# Refining a nanobody against an acyl carrier protein

The target is an acyl carrier protein from an alphaproteobacterium, one of a family of small, acidic proteins that shuttle growing acyl chains between enzymes. The binding site joins a helix, largely hydrophobic on this face, to a neighbouring glycine-rich, acidic loop.

Target sequence: MSDIKDRVKDILAEECAVDRAALTNEARLDDVGISSVDMVQVIFAIEEEFGISIGDGDIGLEIETVGEVTDAVAKVIADAKAGA

Starting nanobody: QVQLQESGGGLVQAGGSLRLSCAKSGRGFTIIAMGWFRQAPGKEREFVAAIDWDDGSTNYADSVKGRFTILRDKGMNTAYLQMNSLEPEDTAVYYCAALARREDTGKWLMFWGQGTQVTVSS

Predicted complex (target, then binder):
């Protein structure tokens, strides 16, 4: 079974039409061609995949790299599971 | 806190046009991008269009290219979705989304509108 971070990379590749192999943790989003409008689609897909809401929540992204996206998403999911 | 005020939905005949608006209010956030998603009865919510707030670049779902145009007014913090040549298959609840950066922390958040119904009759 893929872990959350691997699934997030799959979503990035699918939604942004980028090579999955290029999505290393160190890869910069702008270097692989992921734009702000792509991230709108990615965040929606993440919410749907994991059954979470990022509406009034704070996903905590300071996004320059793929690894920062996957770390932030994993944190949001963990926080959602810990909440009442 | 951020709120998105949506307007412009309604009932229209096939081939007609509608213009949706989505205005962001609230302080402490800088808009990065805005867009629309839609959900037809019995279907999953799907992407429609999005626009980068700084450079105005856009992306559209293939199903709406050439018919829908997304625009922004930076001074009014408002995005518009011009929907032309509407088809019955465009019938859905349309949800505005805003990707914004919280100014004091730099963190990104996504905000959603409550949705507006668009109904296209044949």
């Amino acid at each position: 079974m893929s872990d959350i971070k691997d699934r997030v990379k799959d979503i990035l590749a699918e939604e942004c039409a980028v090579d999955r192999a290029a999505l290393t943790n160190e890869a910069r989003l702008d270097d692989v061609g992921i734009s702000s409008v792509d991230m709108v689609q990615v965040i929606f897909a993440i919410e749907e995949e994991f059954g979470i809401s990022i509406g009034d929540g704070d996903i905590g992204l300071e996004i320059e790299t793929v690894g920062e996206v996957t770390d932030a998403v994993a944190k949001v999911i963990a926080d959602a599971k810990a909440g009442a | 806190q951020v709120q998105l005020q949506e307007s412009g939905g309604g009932l229209v005949q096939a081939g007609g046009s509608l213009r949706l608006s989505c205005a962001k209010s609230g302080r402490g956030f800088t808009i990065i991008a805005m867009g629309w998603f839609r959900q037809a009865p019995g279907k999953e919510r799907e992407f429609v269009a999005a626009i980068d707030w700084d450079d105005g670049s856009t992306n559209y779902a293939d199903s709406v290219k050439g018919r829908f145009t997304i625009l922004r007014d930076k001074g009014m913090n408002t995005a518009y979705l011009q929907m032309n040549s509407l088809e019955p298959e465009d019938t859905a609840v349309y949800y505005c989304a805003a990707l914004a950066r919280r100014e004091d922390t730099g963190k990104w958040l996504m905000f959603w509108g409550q949705g507006t119904q668009v109904t296209v009759s044949s």

Residues are numbered sequentially along each chain, not by an antibody scheme. All structures and binding outcomes here are computed predictions, and none comes from an assay.

At the start, the nanobody's framework, CDR1 and CDR2 meet the target helix (Ser36 to Glu48), while CDR3 bridges the helix and the target loop (Ile54 to Glu64). Each trial substitutes nanobody residues in the working design, the best so far, and is compared with it.

## CDR3 along the target loop

The first trial is I51L+L99I+L109I. Ile51 grazes target Val37, Leu99 rests on target Val40, and Leu109 on target Gly57. Our model suggests that the combination hinders recognition, so it is dropped. The nanobody shifts: Ile99 also reaches target Met39, and Ile109 moves to target Gly60 and Glu62, while the nanobody's Met110 leaves target Val40. Even these conservative changes may disturb how CDR3 sits.

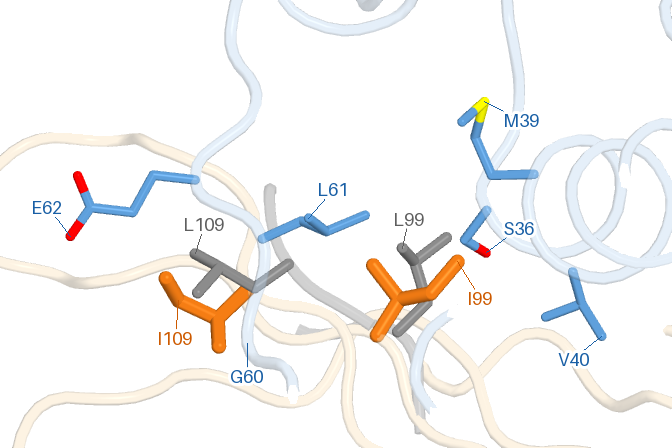
L99I and L109I near target Met39, Val40 and Gly60 to Glu62, with the old binder laid onto the new pose, old side chains gray, new ones orange and target residues blue. Throughout, dashed lines are the polar contacts of just the one model drawn; the text follows the consensus of the predictions, so the two can differ.

Next comes G28P+W108F. Gly28 in CDR1 has no lasting target contact, while Trp108 lies against target Met39 and Ile63. Predicted binding goes up, and the pair enters the working design. Phe108 keeps Ile63 and forms a backbone hydrogen bond with target Leu61. The smaller ring may let the main chains approach, or Pro28, still away from the target, may stiffen CDR1; their effects cannot be separated.

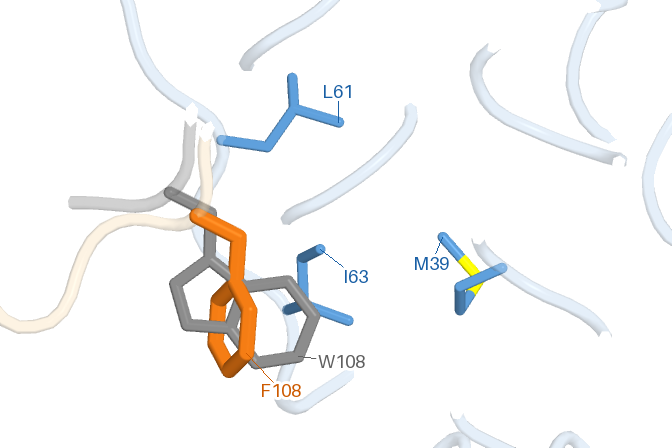
W108F beside target Met39, Leu61 and Ile63.

L109Y replaces a leucine that now lies on target Gly55 and Gly60. Owing to this substitution, the modelled complex strengthens, and Tyr109 is carried forward. It adds packing on target Ile59 and a hydrogen bond to the backbone of target Asp58, while the nanobody's Met110 gains a backbone bond with Gly55. Glycines leave the main chain exposed, which probably suits a flat ring with a polar tip.

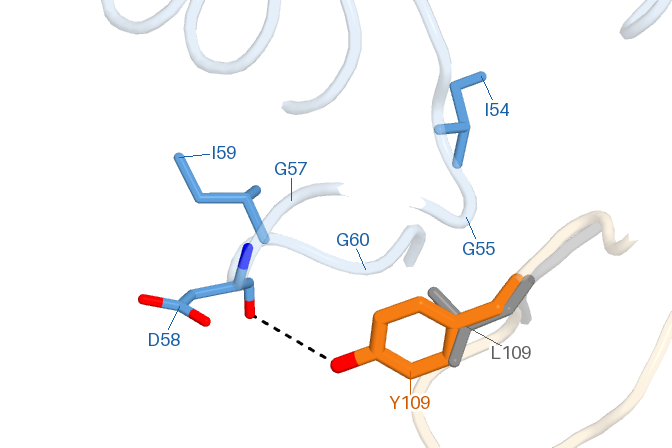
L109Y against the target loop from Ile54 to Gly60.

## The helix-facing CDRs and the loop contacts

A33L enlarges a CDR1 alanine that sits against target Ser36. With leucine introduced, predicted affinity falls sharply, and Ala33 stays. The model finds no reliable binding arrangement. There is probably room for little more than a methyl group at this end of the helix.

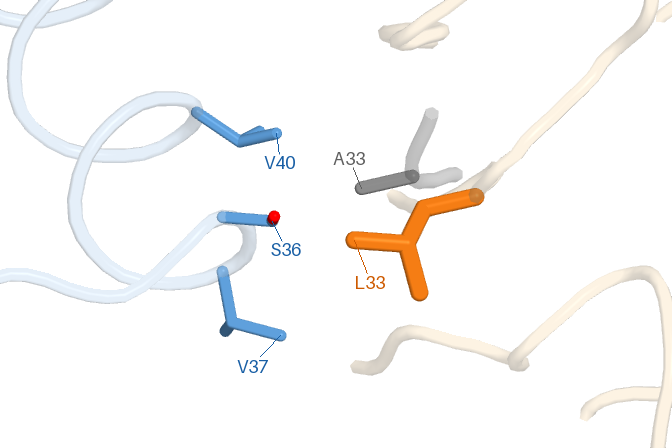
A33L near target Ser36, Val37 and Val40.

In F108W+Y109V, the outgoing phenylalanine contacts target Leu61 and Ile63, and the tyrosine covers target Gly55, Ile59 and Gly60. Engineered into the working design, the pair is predicted to loosen binding greatly and is discarded. Trp108 regains target Met39, but Val109 touches only target Gly57, and the nanobody's Met110 and Trp112 lose hydrogen bonds. Reduced coverage of the loop is a plausible cause.

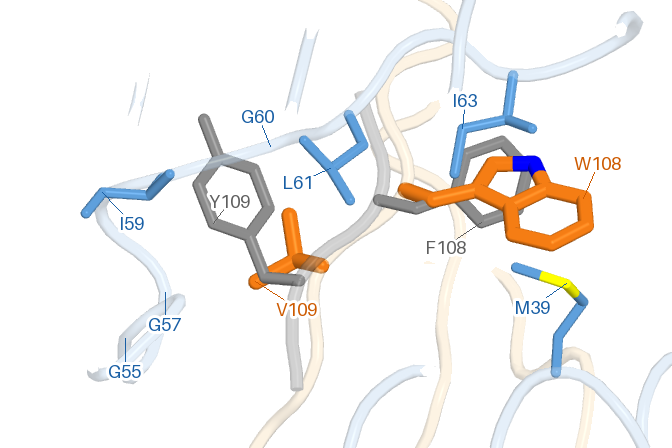
F108W and Y109V with target Met39, Gly57, Leu61 and Ile63.

S57R changes a CDR2 serine that only brushes target Val37. The model expects binding to hold about level, and the serine is retained. Arginine makes the same marginal contact. A positive charge seems to bring little, even against an acidic protein, without a partner in reach.

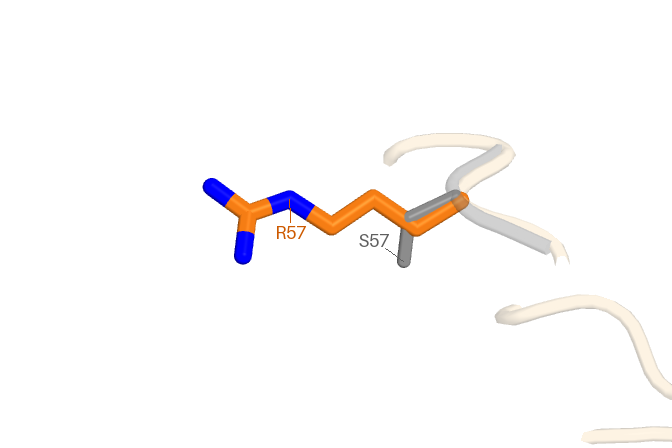
S57R, with no target residue close enough to be drawn.

The next trial is I32L+G106S+Y109R. Ile32 and Gly106 skim target Ser36 and Leu61 respectively, and Tyr109 spans the target loop. Our model suggests that this set severely hinders recognition, so it is set aside. Leu32 bonds through its backbone to Ser36, Ser106 meets target Glu62, and Arg109 bonds to the backbone of target Gly55. However, the nanobody's Phe108 switches its backbone partner from target Leu61 to Ile59, suggesting that CDR3 slips along the loop.

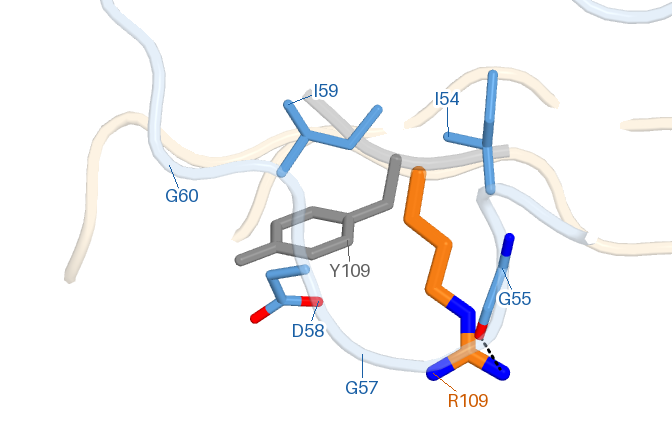
Y109R beside target Gly55, Asp58, Ile59 and Gly60.

## CDR3 between helix and loop

G106S+F111M alters the glycine near target Leu61 and a phenylalanine resting on target Gly55. Binding goes down in the prediction, and neither substitution is kept. Neither new residue holds a steady contact, and the nanobody's Tyr109 and Met110 lose their hydrogen bonds to the loop. These flanking positions may support the residues between them.

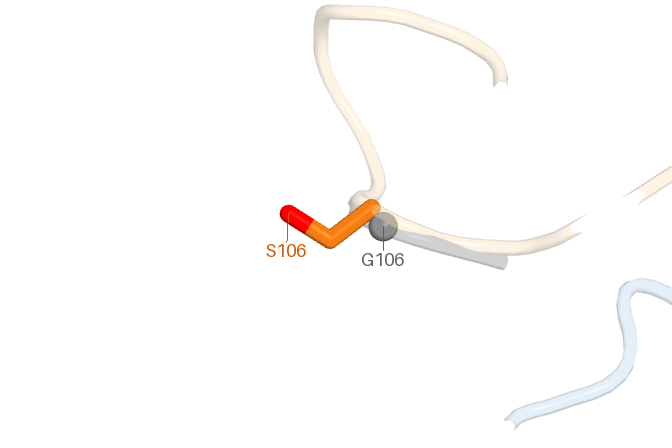
G106S, with no target residue near enough to be shown.

I51M+Y109K changes the isoleucine at the edge of target Val37 and the tyrosine over target Gly55, Ile59 and Gly60. Owing to the pair, the computed complex weakens markedly, and the working design stands. Met51 remains peripheral, Lys109 keeps only Gly55, and the backbone bond from the nanobody's Met110 disappears. Lysine finds no salt bridge, so its charge apparently cannot replace the ring's packing.

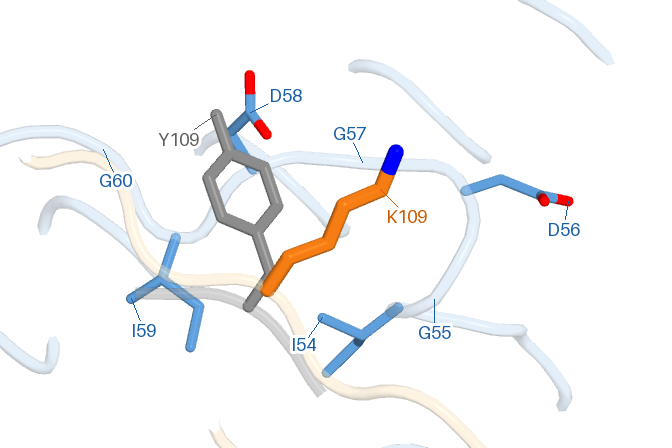
Y109K along the target loop from Ile54 to Gly60.

Y109Q+M110L replaces that tyrosine together with a methionine that touches target Val40 and Ile43 and bonds to the Gly55 backbone. With both introduced, expected affinity falls steeply, and both are dropped. Gln109 reaches only Gly55. Leu110 trades Val40 for target Phe44 and loses the backbone bond, while the nanobody's Phe108 loses its bond to target Leu61. Either substitution could be unseating CDR3.

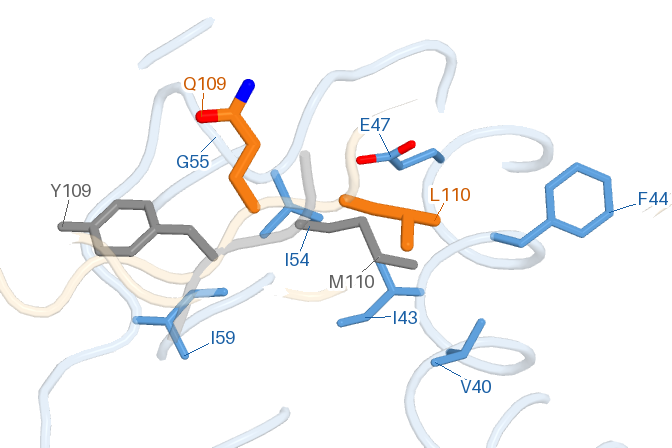
M110L and Y109Q near target Val40, Ile43, Phe44 and Gly55.

F108I removes the ring that packs against target Leu61 and Ile63. Placed in the working design, it is predicted to roughly preserve binding, and Phe108 stays. Isoleucine keeps the same packing and the backbone bond with Leu61. This position appears to need a hydrophobic side chain of suitable size, aromatic or not.

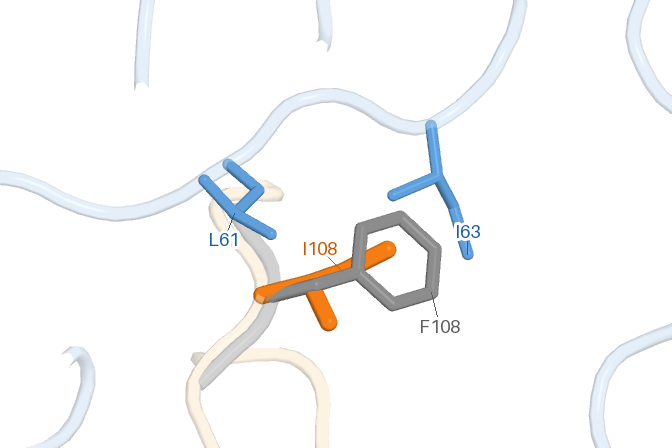
F108I against target Leu61 and Ile63.

In A100L+K107L+M110F, Ala100 has no regular contact, Lys107 lies on target Gly60 and forms a salt bridge with target Glu62, and Met110 touches target Val40, Ile43 and Gly55. The model expects binding to rise, and all three join the working design.

Leu100 stays clear of the target, and Leu107 packs on Gly60 and Glu62 without the salt bridge. Phe110 covers Val40, Ile43 and Gly55 and bonds to the backbone of target Gly57, while the nanobody's Trp112 takes over the backbone bond with Gly55. A better fit between helix and loop may outweigh the lost polar contacts, which include the bond from the nanobody's Tyr109 to target Asp58, but no single substitution can be credited.

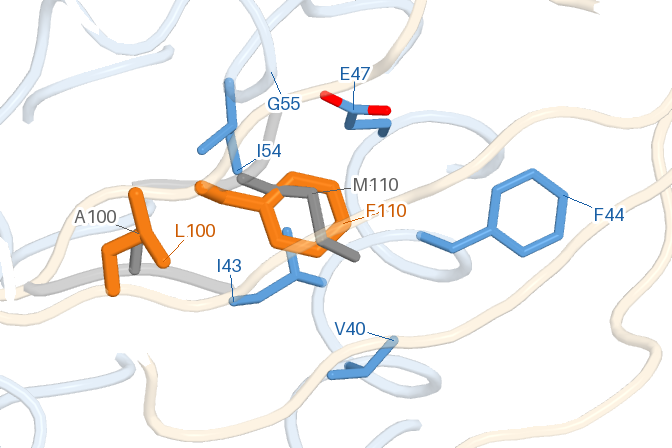
M110F and A100L, with target Val40, Ile43, Phe44 and Gly55.

I51E+Y109I changes Ile51, still barely reaching target Val37, and Tyr109, now on target Ile59 and Gly60. Our model suggests that the pair hinders recognition, and it is not adopted. Glu51 stays marginal, and Ile109 touches only target Gly57. The ring seems to matter even without its hydrogen bond, although a charge at the normally inward-facing position 51 could also cost something.

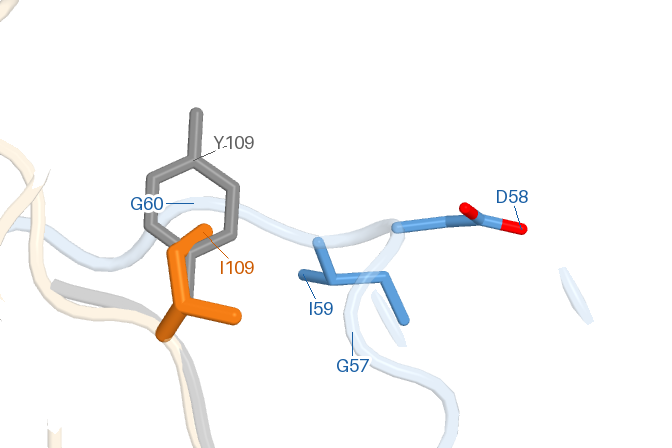
Y109I beside target Gly57, Asp58, Ile59 and Gly60.

## Polar contacts in CDR2 and packing in CDR3

D52M+N59Q+Y109D replaces Asp52 and Asn59, hydrogen bonded to target Ser36 and Gln41 respectively, along with the tyrosine on target Ile59 and Gly60. Predicted binding goes down drastically, and the set is discarded. No dependable complex emerges, so new contacts cannot be read. Aspartate might be repelled by the acidic loop, and the longer CDR2 side chains might crowd the helix.

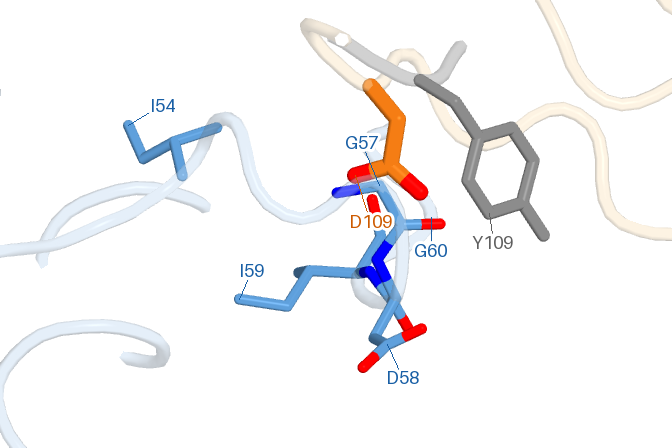
Y109D near target Gly57 to Gly60, with the variant laid onto the earlier design's pose.

L107Y swaps the leucine lying on target Gly60 and Glu62. Owing to this substitution alone, the modelled complex weakens greatly, and Leu107 remains. Tyrosine touches the same residues, but further along, the nanobody's Phe110 and Trp112 lose their backbone bonds to the loop. The larger ring may displace the rest of CDR3.

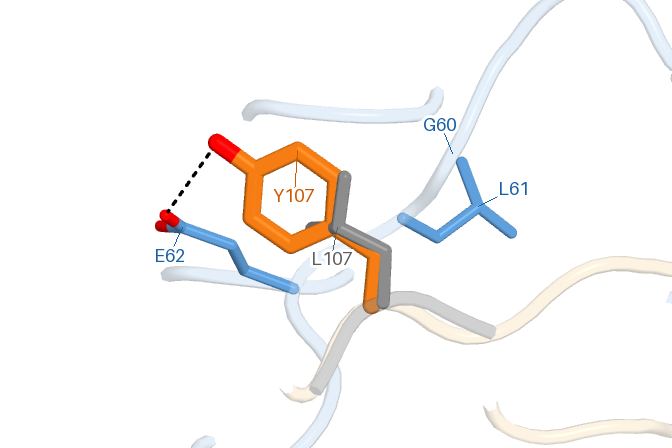
L107Y with target Gly60, Leu61 and Glu62.

L107R+F108K+F111R replaces hydrophobic residues resting, in order, on target Gly60 and Glu62, on Ile63, and on Gly57. With these charges introduced, computed affinity falls, and they are not kept. Arg107 bonds to the Gly60 backbone, Lys108 forms a salt bridge with target Glu64, and Arg111 with target Asp58, but the nanobody's Phe110 loses its backbone bond. Exposed salt bridges compete with water and probably repay too little for the hydrophobic surface given up.

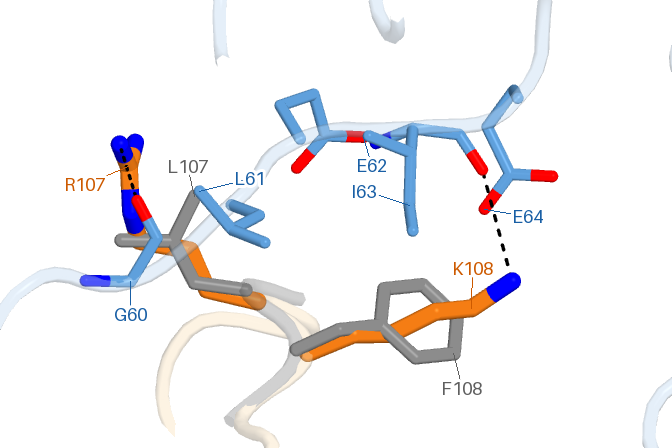
F108K and L107R along target Gly60 to Glu64.

I32L+D52T+L107Y changes the isoleucine near target Ser36, the aspartate bonded to it, and the leucine on target Gly60 and Glu62. Built into the working design, the set is predicted to loosen binding and is dropped. Leu32 stays marginal, Thr52 gives up the hydrogen bond, and Tyr107 keeps the leucine's contacts. Tyrosine is a likely contributor given its effect alone, though the loss is smaller here and the CDR3 backbone bonds survive.

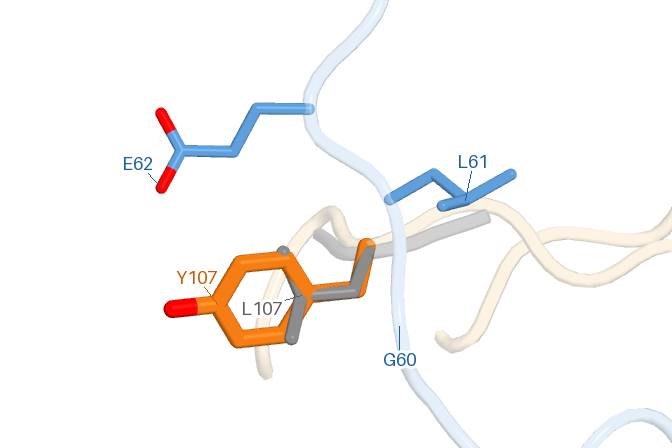
L107Y beside target Gly60, Leu61 and Glu62.

I32L+D52S again alters the isoleucine and aspartate facing target Ser36. The model expects binding to hold roughly steady, and the working design is unchanged. Ser52 only grazes target Ser36 and Val37, but the Leu32 backbone bonds to Ser36, and the nanobody's Ala33 and Leu99 gain packing on the helix. These contacts may compensate for the lost aspartate bond.

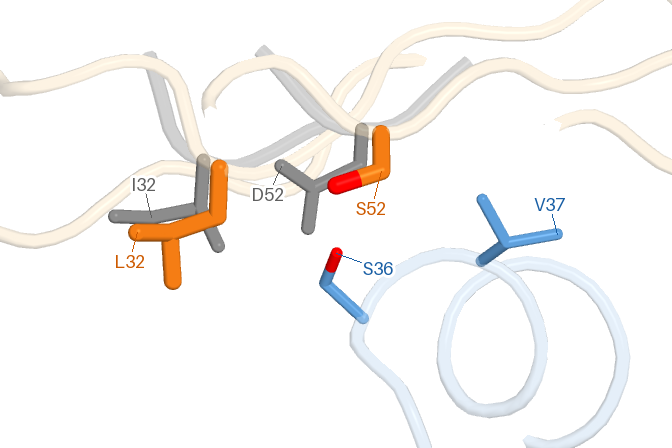
D52S and I32L near target Ser36 and Val37.

F110L+F111Y changes the ring set against target Val40, Ile43 and Gly55, and its neighbour on target Gly57. Our model suggests that the pair strongly hinders recognition, so both phenylalanines stay. Leu110 packs only on Ile43, and its backbone bond moves from Gly57 to Gly55, which the nanobody's Trp112 loses. Tyr111 scarcely reaches the target. Leucine at 110 again misses Val40, hinting at a poor fit, though it is never tested alone.

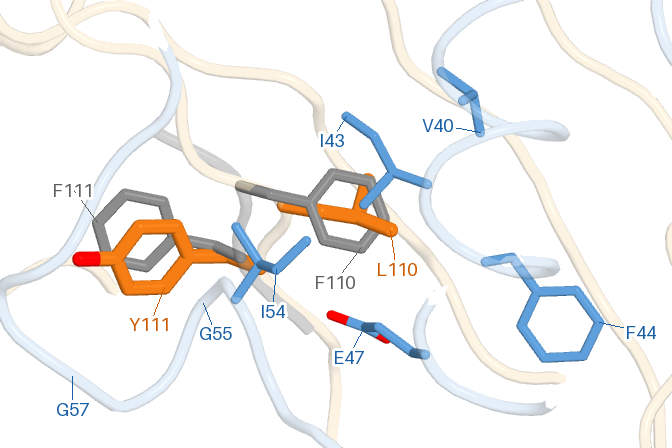
F110L and F111Y with target Val40, Ile43, Gly55 and Gly57.

## The assembled interface

The best design carries G28P+A100L+K107L+W108F+L109Y+M110F. It is predicted to bind far better than the starting nanobody, with a confidently modelled interface.

Final sequence: QVQLQESGGGLVQAGGSLRLSCAKSGRPFTIIAMGWFRQAPGKEREFVAAIDWDDGSTNYADSVKGRFTILRDKGMNTAYLQMNSLEPEDTAVYYCAALLRREDTGLFYFFWGQGTQVTVSS

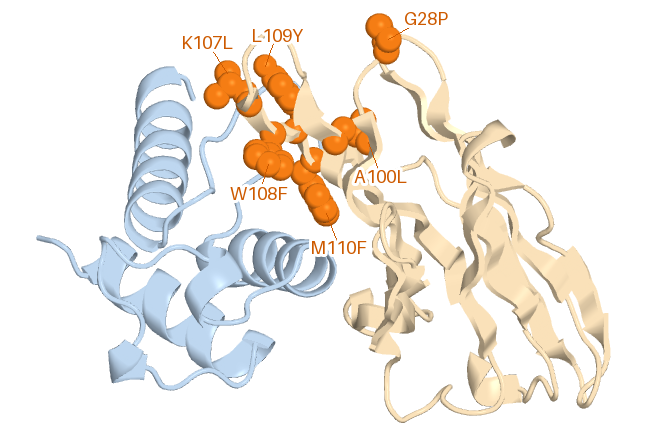
The whole final complex, with the target pale blue, the binder pale orange and side chains that differ from the start as orange spheres.

## What this target asks of a binder

The predictions favor a hydrophobic CDR3 whose main chain bonds to the target loop, through nanobody positions 108, 110 and 112 to target Leu61, Gly57 and Gly55. The preferred side chains are leucine at 107, phenylalanine or isoleucine at 108, tyrosine at 109 and phenylalanine at 110 and 111. Support is most direct for Tyr109, while Phe110 and Leu107 arrive only as part of a group.

On the helix, the favored design keeps framework Phe37, Arg45 and Trp112 against target Phe44, a small Ala33 at target Ser36, and Asn59 bonded to target Gln41. The framework residues are never varied. Nanobody position 52 takes aspartate, or serine alongside Leu32.

The predictions argue against bulk at nanobody position 33, tyrosine at 107 and, less directly, leucine at 110 or giving up the ring at 109. The final model does include a salt bridge from the nanobody's Arg101 to target Glu64, but replacing the loop-facing hydrophobic residues with positive charges is disfavored. Despite its acidity, this site appears to reward close packing and backbone pairing most.